Tuning a nanobody against a Toprim domain protein

The starting design is a 120-residue nanobody that sits across helices and loops of a Toprim domain-containing protein from Candidatus Thermoplasmatota. All structures here are computer models, and every effect on binding is predicted from them rather than measured.

Target sequence: MERQELLEALGKGLREVDAVVVEGARDEEALRSLFPWVNVVRLNTGRDMVSLAEELSSLYARILVLTDFDRKGRILGRRLSHLLRSMGVAVDDALRREFASLGLVHVEELPAVIERITTQ

Starting nanobody: QVQLQESGGGLVQAGGSLRLSCAASGSTSSIVYMGWYRQAPGKEREQVAGINYRGNTNYADSVKGRFTISRDNDTVYLQMNSLKPEDTAVYYCAAIDYEDYLLLGQPAYWGQGTQVTVSS

Structure prediction before any mutation:
């Protein structure tokens, strides 16, 4: 798949959500380097997760939870997703699976992963 | 095409304030993000603040709580409070067209830059 085709497909999905939650600053930087217009929120800010979910639910209707795909990131993602759904937020699991299908483990690696899978 | 005109830079004492403006003209309907970048002598250009087509804002960690980005139609403002000598840089307005950014990997439209100097 051509790099531009892949980025257009991911970008189209990202335009459908109101916010993307990532774990930390390096994840935000990685995502913004590819999609600077995306509204990114960090999970790792010192706030407890319930308070963050309450704020997000007051602002946004549809959210991508884009925590890492390792064991820790999946646990964090499941917990946040449960909270958001209990508060009436649509959580975009399909878009998360699209990112996983790239072989992505750590969100901060996204630019490198895209480069690897789109070059020969 | 899009033209960007910056104004509002200058010399200010530490602790002072400045307000930068960036007026966009031309074919602006496809712009998904406008923002401010800065470059200090001997350093790489860094993102400072941005605002997307939905009105969501983001800030570099070094300026959070001190700088505020806002938009009125096609003009973007950066209110810079509590300025520090390390904020000294040339500040550039930039605008991102969705398709151009996916091709180029960087904003397609830039202002000429405006010098901000913060003396101690």

Numbering runs sequentially along each chain, without an antibody scheme. All three binding loops meet target Trp37: CDR1 through Val32 and Tyr33, CDR2 through Asn52, and CDR3 through Ile96, Tyr98 and Tyr101. CDR3 also lies along the target's helical stretch from Gln4 to Arg15. The nanobody's Arg54 forms a salt bridge with target Asp18, and its framework Asp61 forms another with target Arg42.

Each trial makes swaps in the working design, the best nanobody so far. Swaps carry forward only when the variant improves on it.

1. Problem: Is binding preserved with Val32Ile and Tyr33Ile in CDR1? Solution: No, predicted binding falls sharply. Both original residues touch target Trp37, and Tyr33 also rests on target Pro36. The variant has no reliable placement. Losing a flat ring against this loop may be the cause, but the two swaps are not tested separately.

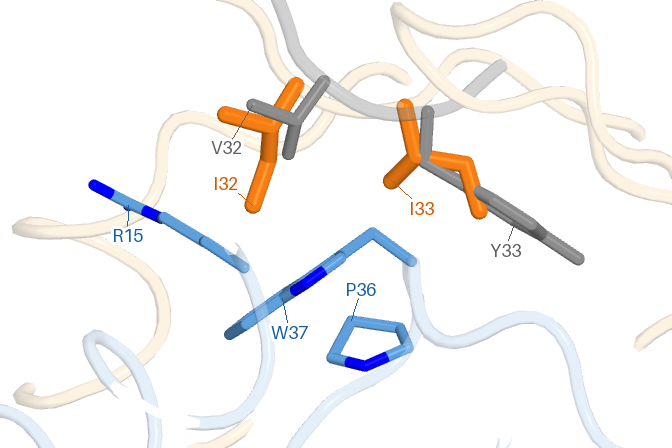
Val32Ile and Tyr33Ile near target Pro36 and Trp37, with old side chains in gray, new ones in orange and target residues in blue. Each close-up shows one of several predicted models, with close polar atoms joined by dashes; the text counts only contacts that most of the models share.

2. Problem: Do Tyr98Glu and Glu99Arg in CDR3 make a weaker or stronger partner? Solution: Much weaker, the model suggests. Tyr98 hydrogen-bonds to the backbone of target Glu8 and Lys12 and lies against target Arg15 and Trp37, while Glu99 has no lasting contact. No convincing complex emerges, perhaps because a charged glutamate cannot replace that aromatic surface.

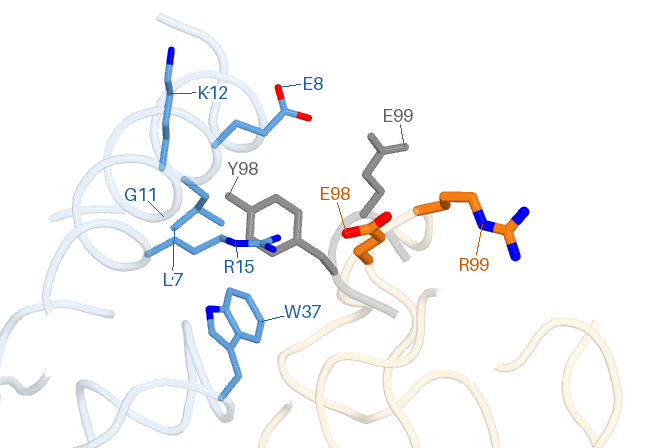
Tyr98Glu and Glu99Arg, overlaid on the earlier pose, near target Lys12, Arg15 and Trp37.

3. Problem: What happens with Asn58Trp in CDR2 and Leu102Val and Leu103Trp in CDR3? Solution: Predicted binding decreases steeply. Originally, Asn58 meets target Arg32, Leu102 meets target Leu7 and Glu8, and Leu103 meets target Gln4. Two bulky rings may be hard to accommodate, but the variant's position is too uncertain to tell.

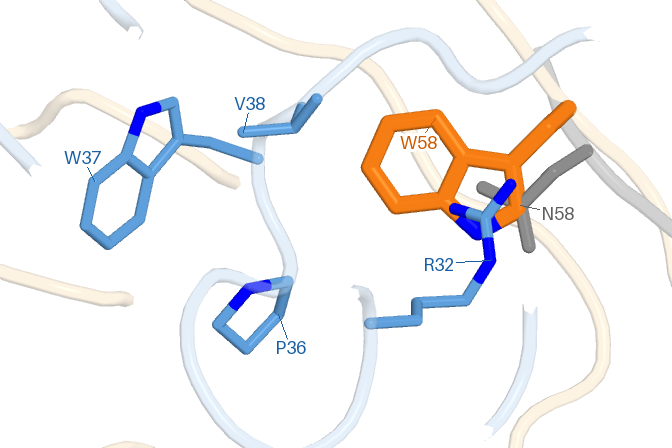
Asn58Trp beside target Arg32, Pro36 and Trp37.

4. Problem: Is Tyr101Arg in CDR3 a good or bad idea? Solution: Bad, with a large drop in computed binding. Tyr101 covers target Leu34, Pro36 and Trp37 and hydrogen-bonds to the backbone of target Ser33. With arginine, the model finds no dependable fit. A flexible, charged side chain probably suits this nonpolar patch poorly.

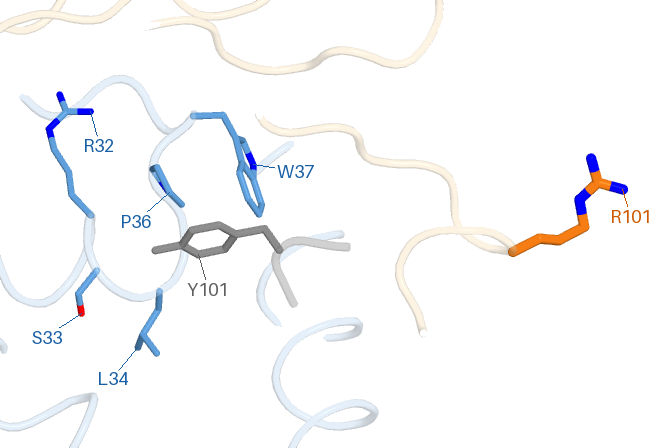
Tyr101Arg, overlaid on the earlier pose, near target Leu34, Pro36 and Trp37.

5. Problem: Does binding hold up with Asn56Val in CDR2 and Tyr98Trp? Solution: No, it is predicted to weaken. Asn56 sits against target Asn39, and Tyr98 spans the target's helix and Trp37. Valine removes a polar amide and tryptophan enlarges a ring, but without a trustworthy pose, the contacts cannot say which matters.

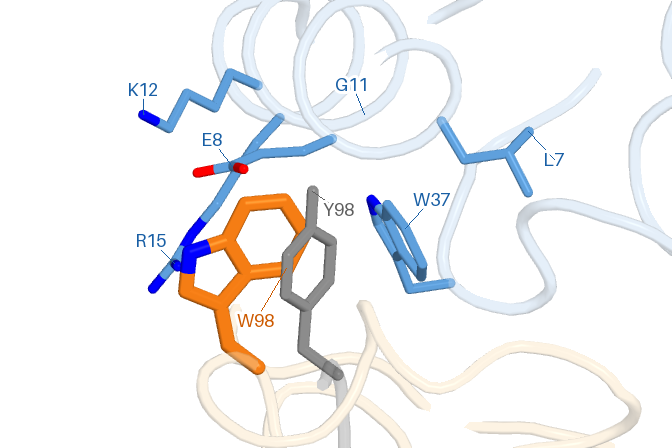
Tyr98Trp among target Lys12, Arg15 and Trp37.

6. Problem: Is the nanobody a weaker or stronger partner with Tyr53Leu in CDR2, Tyr98Asn and Tyr101Arg? Solution: Far weaker in the prediction. Tyr53 only grazes target Arg15 and Trp37, whereas the other two tyrosines supply both packing and hydrogen bonds. The variant cannot be placed with confidence. Tyr101Arg, already damaging alone, could be enough to explain this.

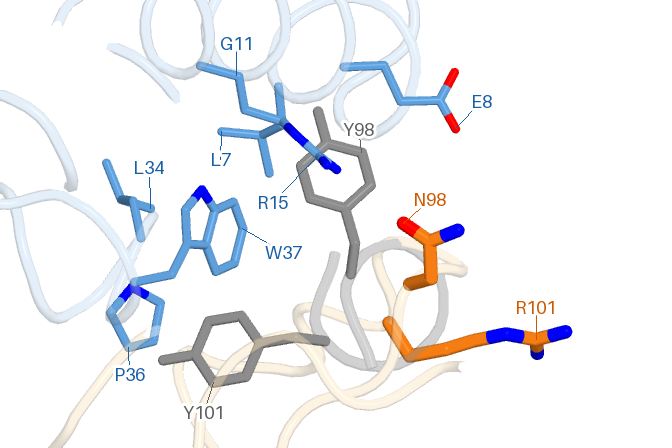
Tyr98Asn and Tyr101Arg, overlaid on the earlier pose, near target Arg15, Pro36 and Trp37.

7. Problem: What happens when Val32Ile and Tyr98Trp come together? Solution: Predicted binding increases greatly, and both swaps enter the working design. Ile32 keeps the contact with target Trp37. Trp98 gives up tyrosine's hydrogen bonds and lies across target Gly11, Lys12, Arg15 and Trp37. Elsewhere, the nanobody's Arg54 and Tyr101 each lose a hydrogen bond, and Tyr101 leaves target Pro36. Broader packing plausibly outweighs these losses, since glycine leaves room on the helix for a large ring. Neither swap earns the credit alone, and each appears earlier in a poorer combination.

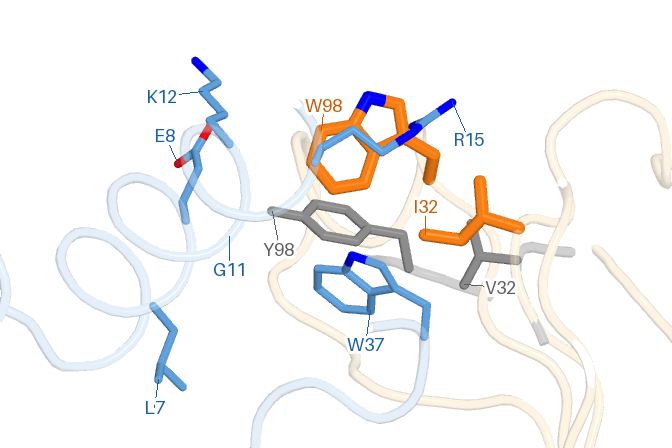
Val32Ile and Tyr98Trp with target Gly11, Lys12, Arg15 and Trp37.

8. Problem: Is Asn52Gln in CDR2 a good or bad move? Solution: Bad, as modelled binding drops heavily. Glutamine keeps the hydrogen bond to the backbone of target Trp37 but no longer packs against that residue, and the nanobody shifts. Its Arg54 trades target Asp18 for Glu16, Tyr33 leaves target Pro36, and Asn56 leaves target Asn39. Despite new contacts with target Arg32 and Glu8, one extra carbon seems to upset a close fit.

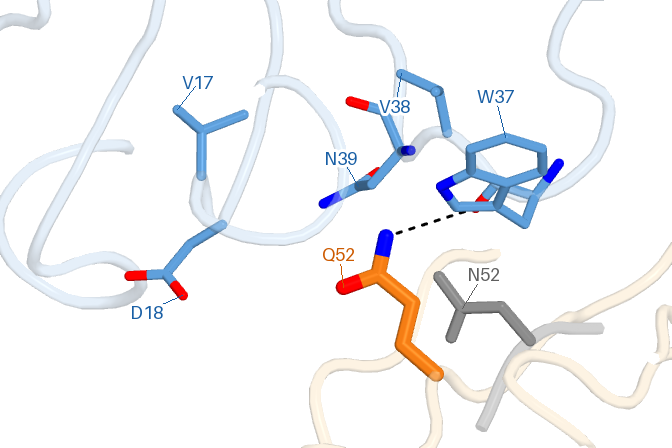
Asn52Gln near target Asp18, Trp37 and Asn39.

9. Problem: Is binding preserved with Ile96Val and Trp98Lys in CDR3? Solution: No, it is predicted to be greatly reduced. The shorter Val96 still reaches target Trp37 but loses target Pro36. Lys98 holds no steady contact where tryptophan spans helix and loop. Both swaps remove packing, so both may contribute.

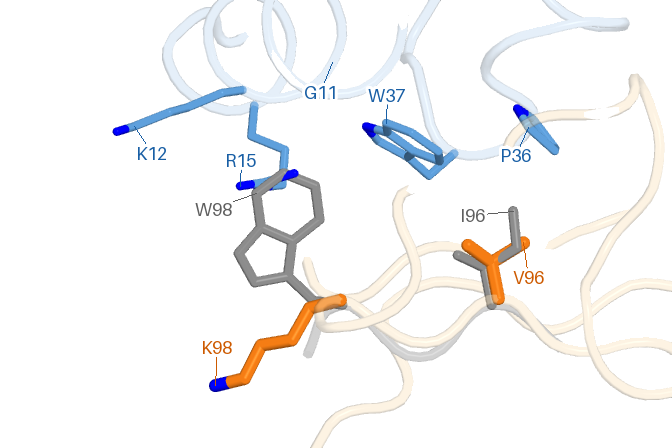
Ile96Val and Trp98Lys near target Arg15, Pro36 and Trp37.

10. Problem: Does Tyr101Trp make a weaker or stronger partner? Solution: Stronger, the model indicates, and the swap joins the working design. By this stage Tyr101 rests only on target Trp37. Tryptophan keeps that contact and adds target Leu7, Glu8, Gly11 and Phe35. Its larger ring appears to bridge the largely nonpolar surface between helix and loop.

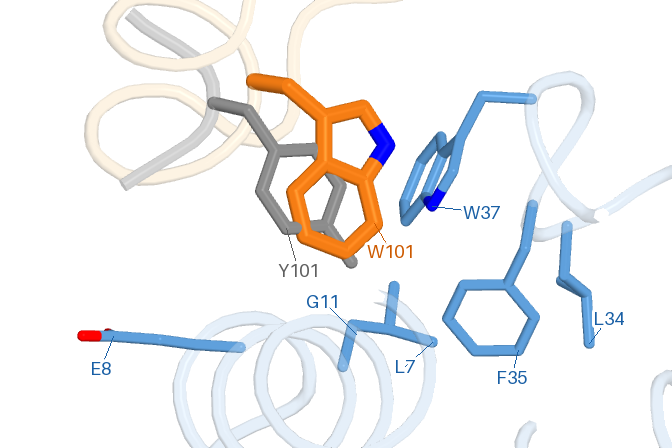
Tyr101Trp among target Leu7, Gly11, Phe35 and Trp37.

11. Problem: What do Ile32Tyr, Trp101Val and Leu102Lys do to binding? Solution: They lower it sharply in the prediction. In the working design, Ile32 touches target Trp37, Trp101 bridges helix and loop, and Leu102 lies against target Glu8 and Lys12 while its backbone hydrogen-bonds to target Gln4. The variant has no credible pose. Valine is probably too small to replace the ring, though the other swaps may also hurt.

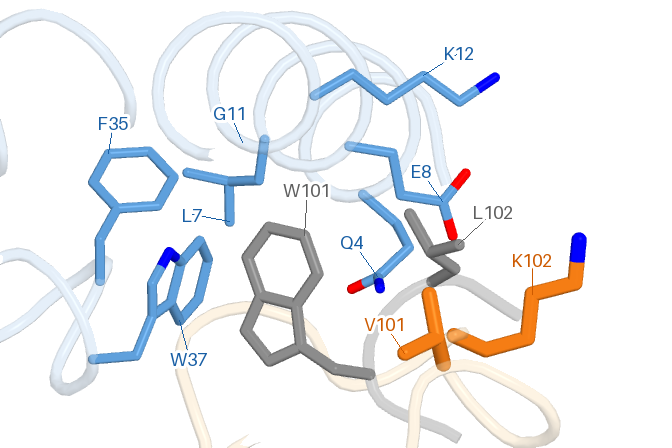
Trp101Val and Leu102Lys near target Gln4, Glu8, Phe35 and Trp37.

12. Problem: Are Tyr53Gln and, in CDR3, Leu104Ser a good or bad idea? Solution: Bad, since expected affinity drops. Tyr53 now packs against target Arg15 and hydrogen-bonds to it, whereas glutamine only brushes it. Serine loses leucine's faint contact with target Gln4. Some contacts appear elsewhere, but the nanobody's Trp101 leaves target Glu8 and Gly11. A looser hold on the helix is a likely explanation.

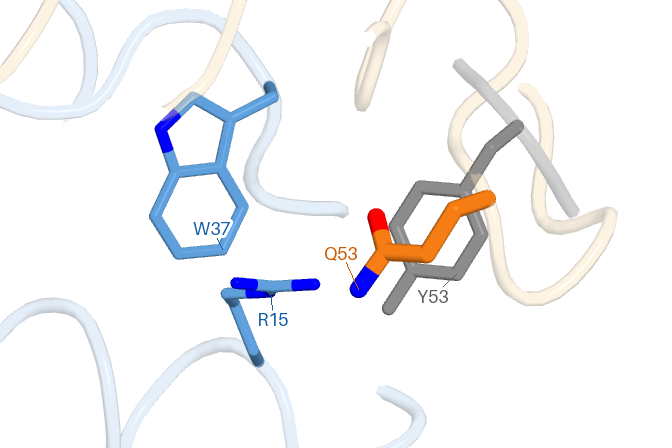
Tyr53Gln beside target Arg15 and Trp37.

13. Problem: Is binding maintained with Asn52Leu, Ile96Arg and Leu102Arg? Solution: No, computed binding is far lower, and the pose becomes uncertain. Leucine's side chain cannot reproduce Asn52's hydrogen bond to target Trp37. The arginines put charge where nonpolar side chains meet target Pro36 and the helix. Any of these changes could be responsible.

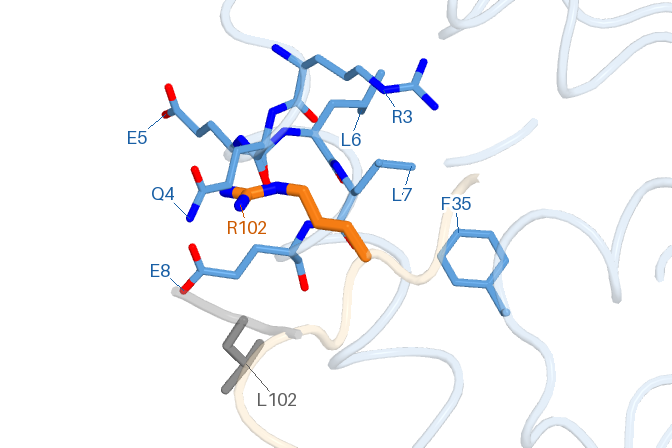
Leu102Arg, overlaid on the earlier pose, near target Gln4, Leu7 and Glu8.

14. Problem: Do Trp98Leu, Trp101Phe and Leu104Ala give a weaker or stronger partner? Solution: Much weaker, according to the model. Leu98 retains only target Arg15, and Phe101 settles on target Pro36 and Trp37 without reaching the helix. Ala104 skims target Gln4 much as leucine does. The nanobody's Tyr53 also loses a hydrogen bond to target Arg15, and its framework Gln47 leaves target Arg32. Hydrophobicity alone seems insufficient without tryptophan's reach.

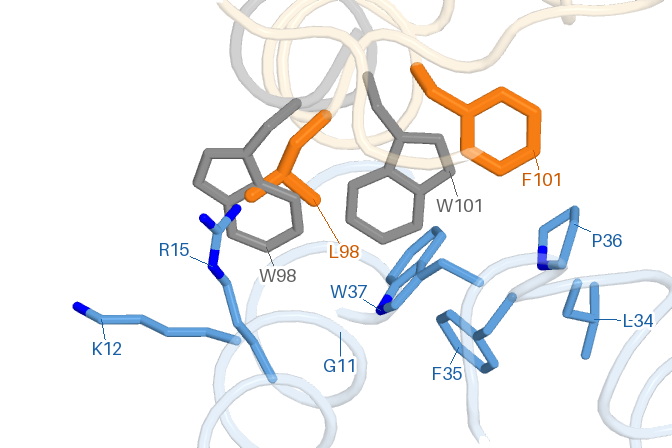
Trp98Leu and Trp101Phe near target Arg15, Pro36 and Trp37.

15. Problem: What happens with Arg54Lys in CDR2 and Leu103Lys and Gln106Lys in CDR3? Solution: Predicted binding increases, and the working design takes all three. Lys54 keeps the salt bridge to target Asp18 but loses arginine's packing there. Position 103 goes from a backbone hydrogen bond with target Gln4 to a glancing touch, and position 106 has no stable contact either way. These contacts do not explain the gain.

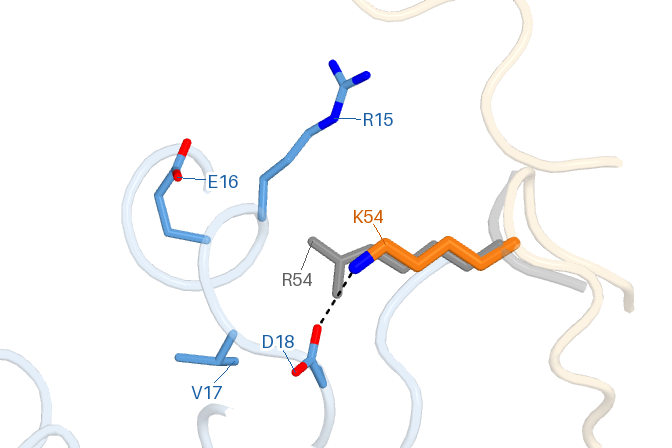
Arg54Lys beside target Glu16, Val17 and Asp18.

16. Problem: Are Tyr33Phe, Tyr53Glu and Trp98Tyr good or bad for binding? Solution: Bad, as predicted affinity falls. Phe33 preserves the contacts with target Pro36 and Trp37, and Glu53 replaces packing against target Arg15 with a salt bridge. Tyr98 keeps target Arg15 but loses target Lys12 and Trp37. The nanobody's Gln47 and Leu102 also lose packing, while its Lys54 gains a hydrogen bond to the backbone of target Val17. The new polar contacts apparently fail to repay the lost surface.

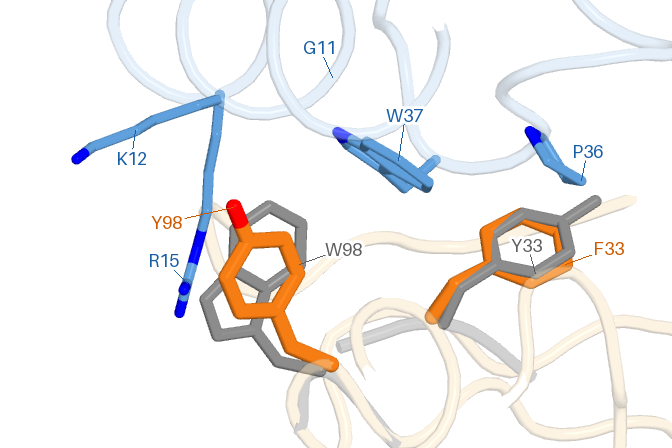
Tyr33Phe and Trp98Tyr near target Lys12, Arg15, Pro36 and Trp37.

17. Problem: Is binding preserved with Asn56Thr and Asn58Ala in CDR2? Solution: No, the model has it reduced. Thr56 still meets target Asn39, but Ala58 scarcely reaches target Arg32, and the nanobody's Gln47 loses that residue too. Thinner packing around this arginine may account for the decline.

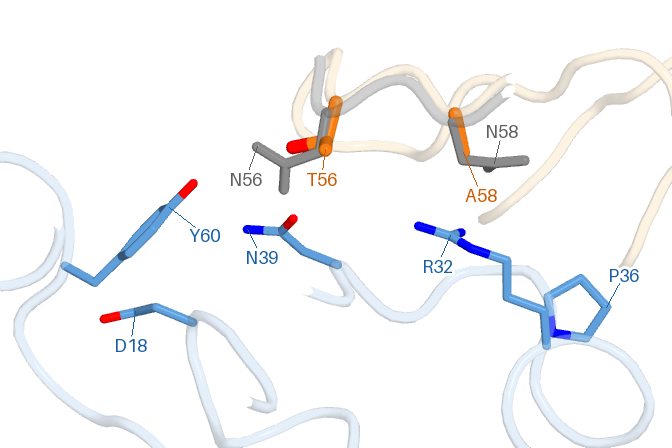
Asn56Thr and Asn58Ala near target Arg32 and Asn39.

The best design overall is the one from trial 15, carrying Val32Ile, Arg54Lys, Tyr98Trp, Tyr101Trp, Leu103Lys and Gln106Lys. It is predicted to bind far better than the start, and its interface is modelled with confidence.

Final nanobody: QVQLQESGGGLVQAGGSLRLSCAASGSTSSIIYMGWYRQAPGKEREQVAGINYKGNTNYADSVKGRFTISRDNDTVYLQMNSLKPEDTAVYYCAAIDWEDWLKLGKPAYWGQGTQVTVSS

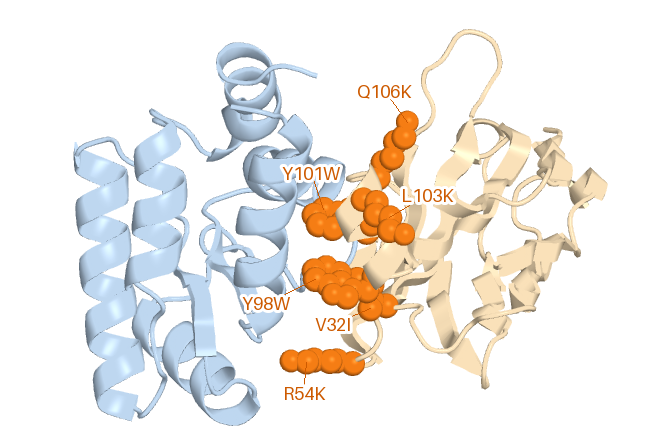
The final complex, with the target in pale blue, the nanobody in pale orange and side chains that differ from the start as orange spheres.

So what does this target want from a binder? The predictions favor broad nonpolar coverage of target Pro36 and Trp37 and the neighbouring helix. Tryptophans at nanobody positions 98 and 101 each reach both helix and loop, while Ile32, an aromatic ring at 33 and Ile96 surround the loop.

Around that core, the predictions favor a short hydrogen-bonding asparagine at 52, tyrosine at 53 against target Arg15, and a positive charge at 54 facing target Asp18. They also favor keeping Asn56 and Asn58 against target Asn39 and Arg32. The lysines at 103 and 106 belong to the best design, but their individual value is unknown.

The models disfavor smaller or charged side chains at 96, 98 and 101, and lengthening Asn52 to glutamine. Every variant that replaces Leu102 also fares badly, though always alongside other swaps. The firmest lessons concern positions 52 and 101, the only ones changed on their own.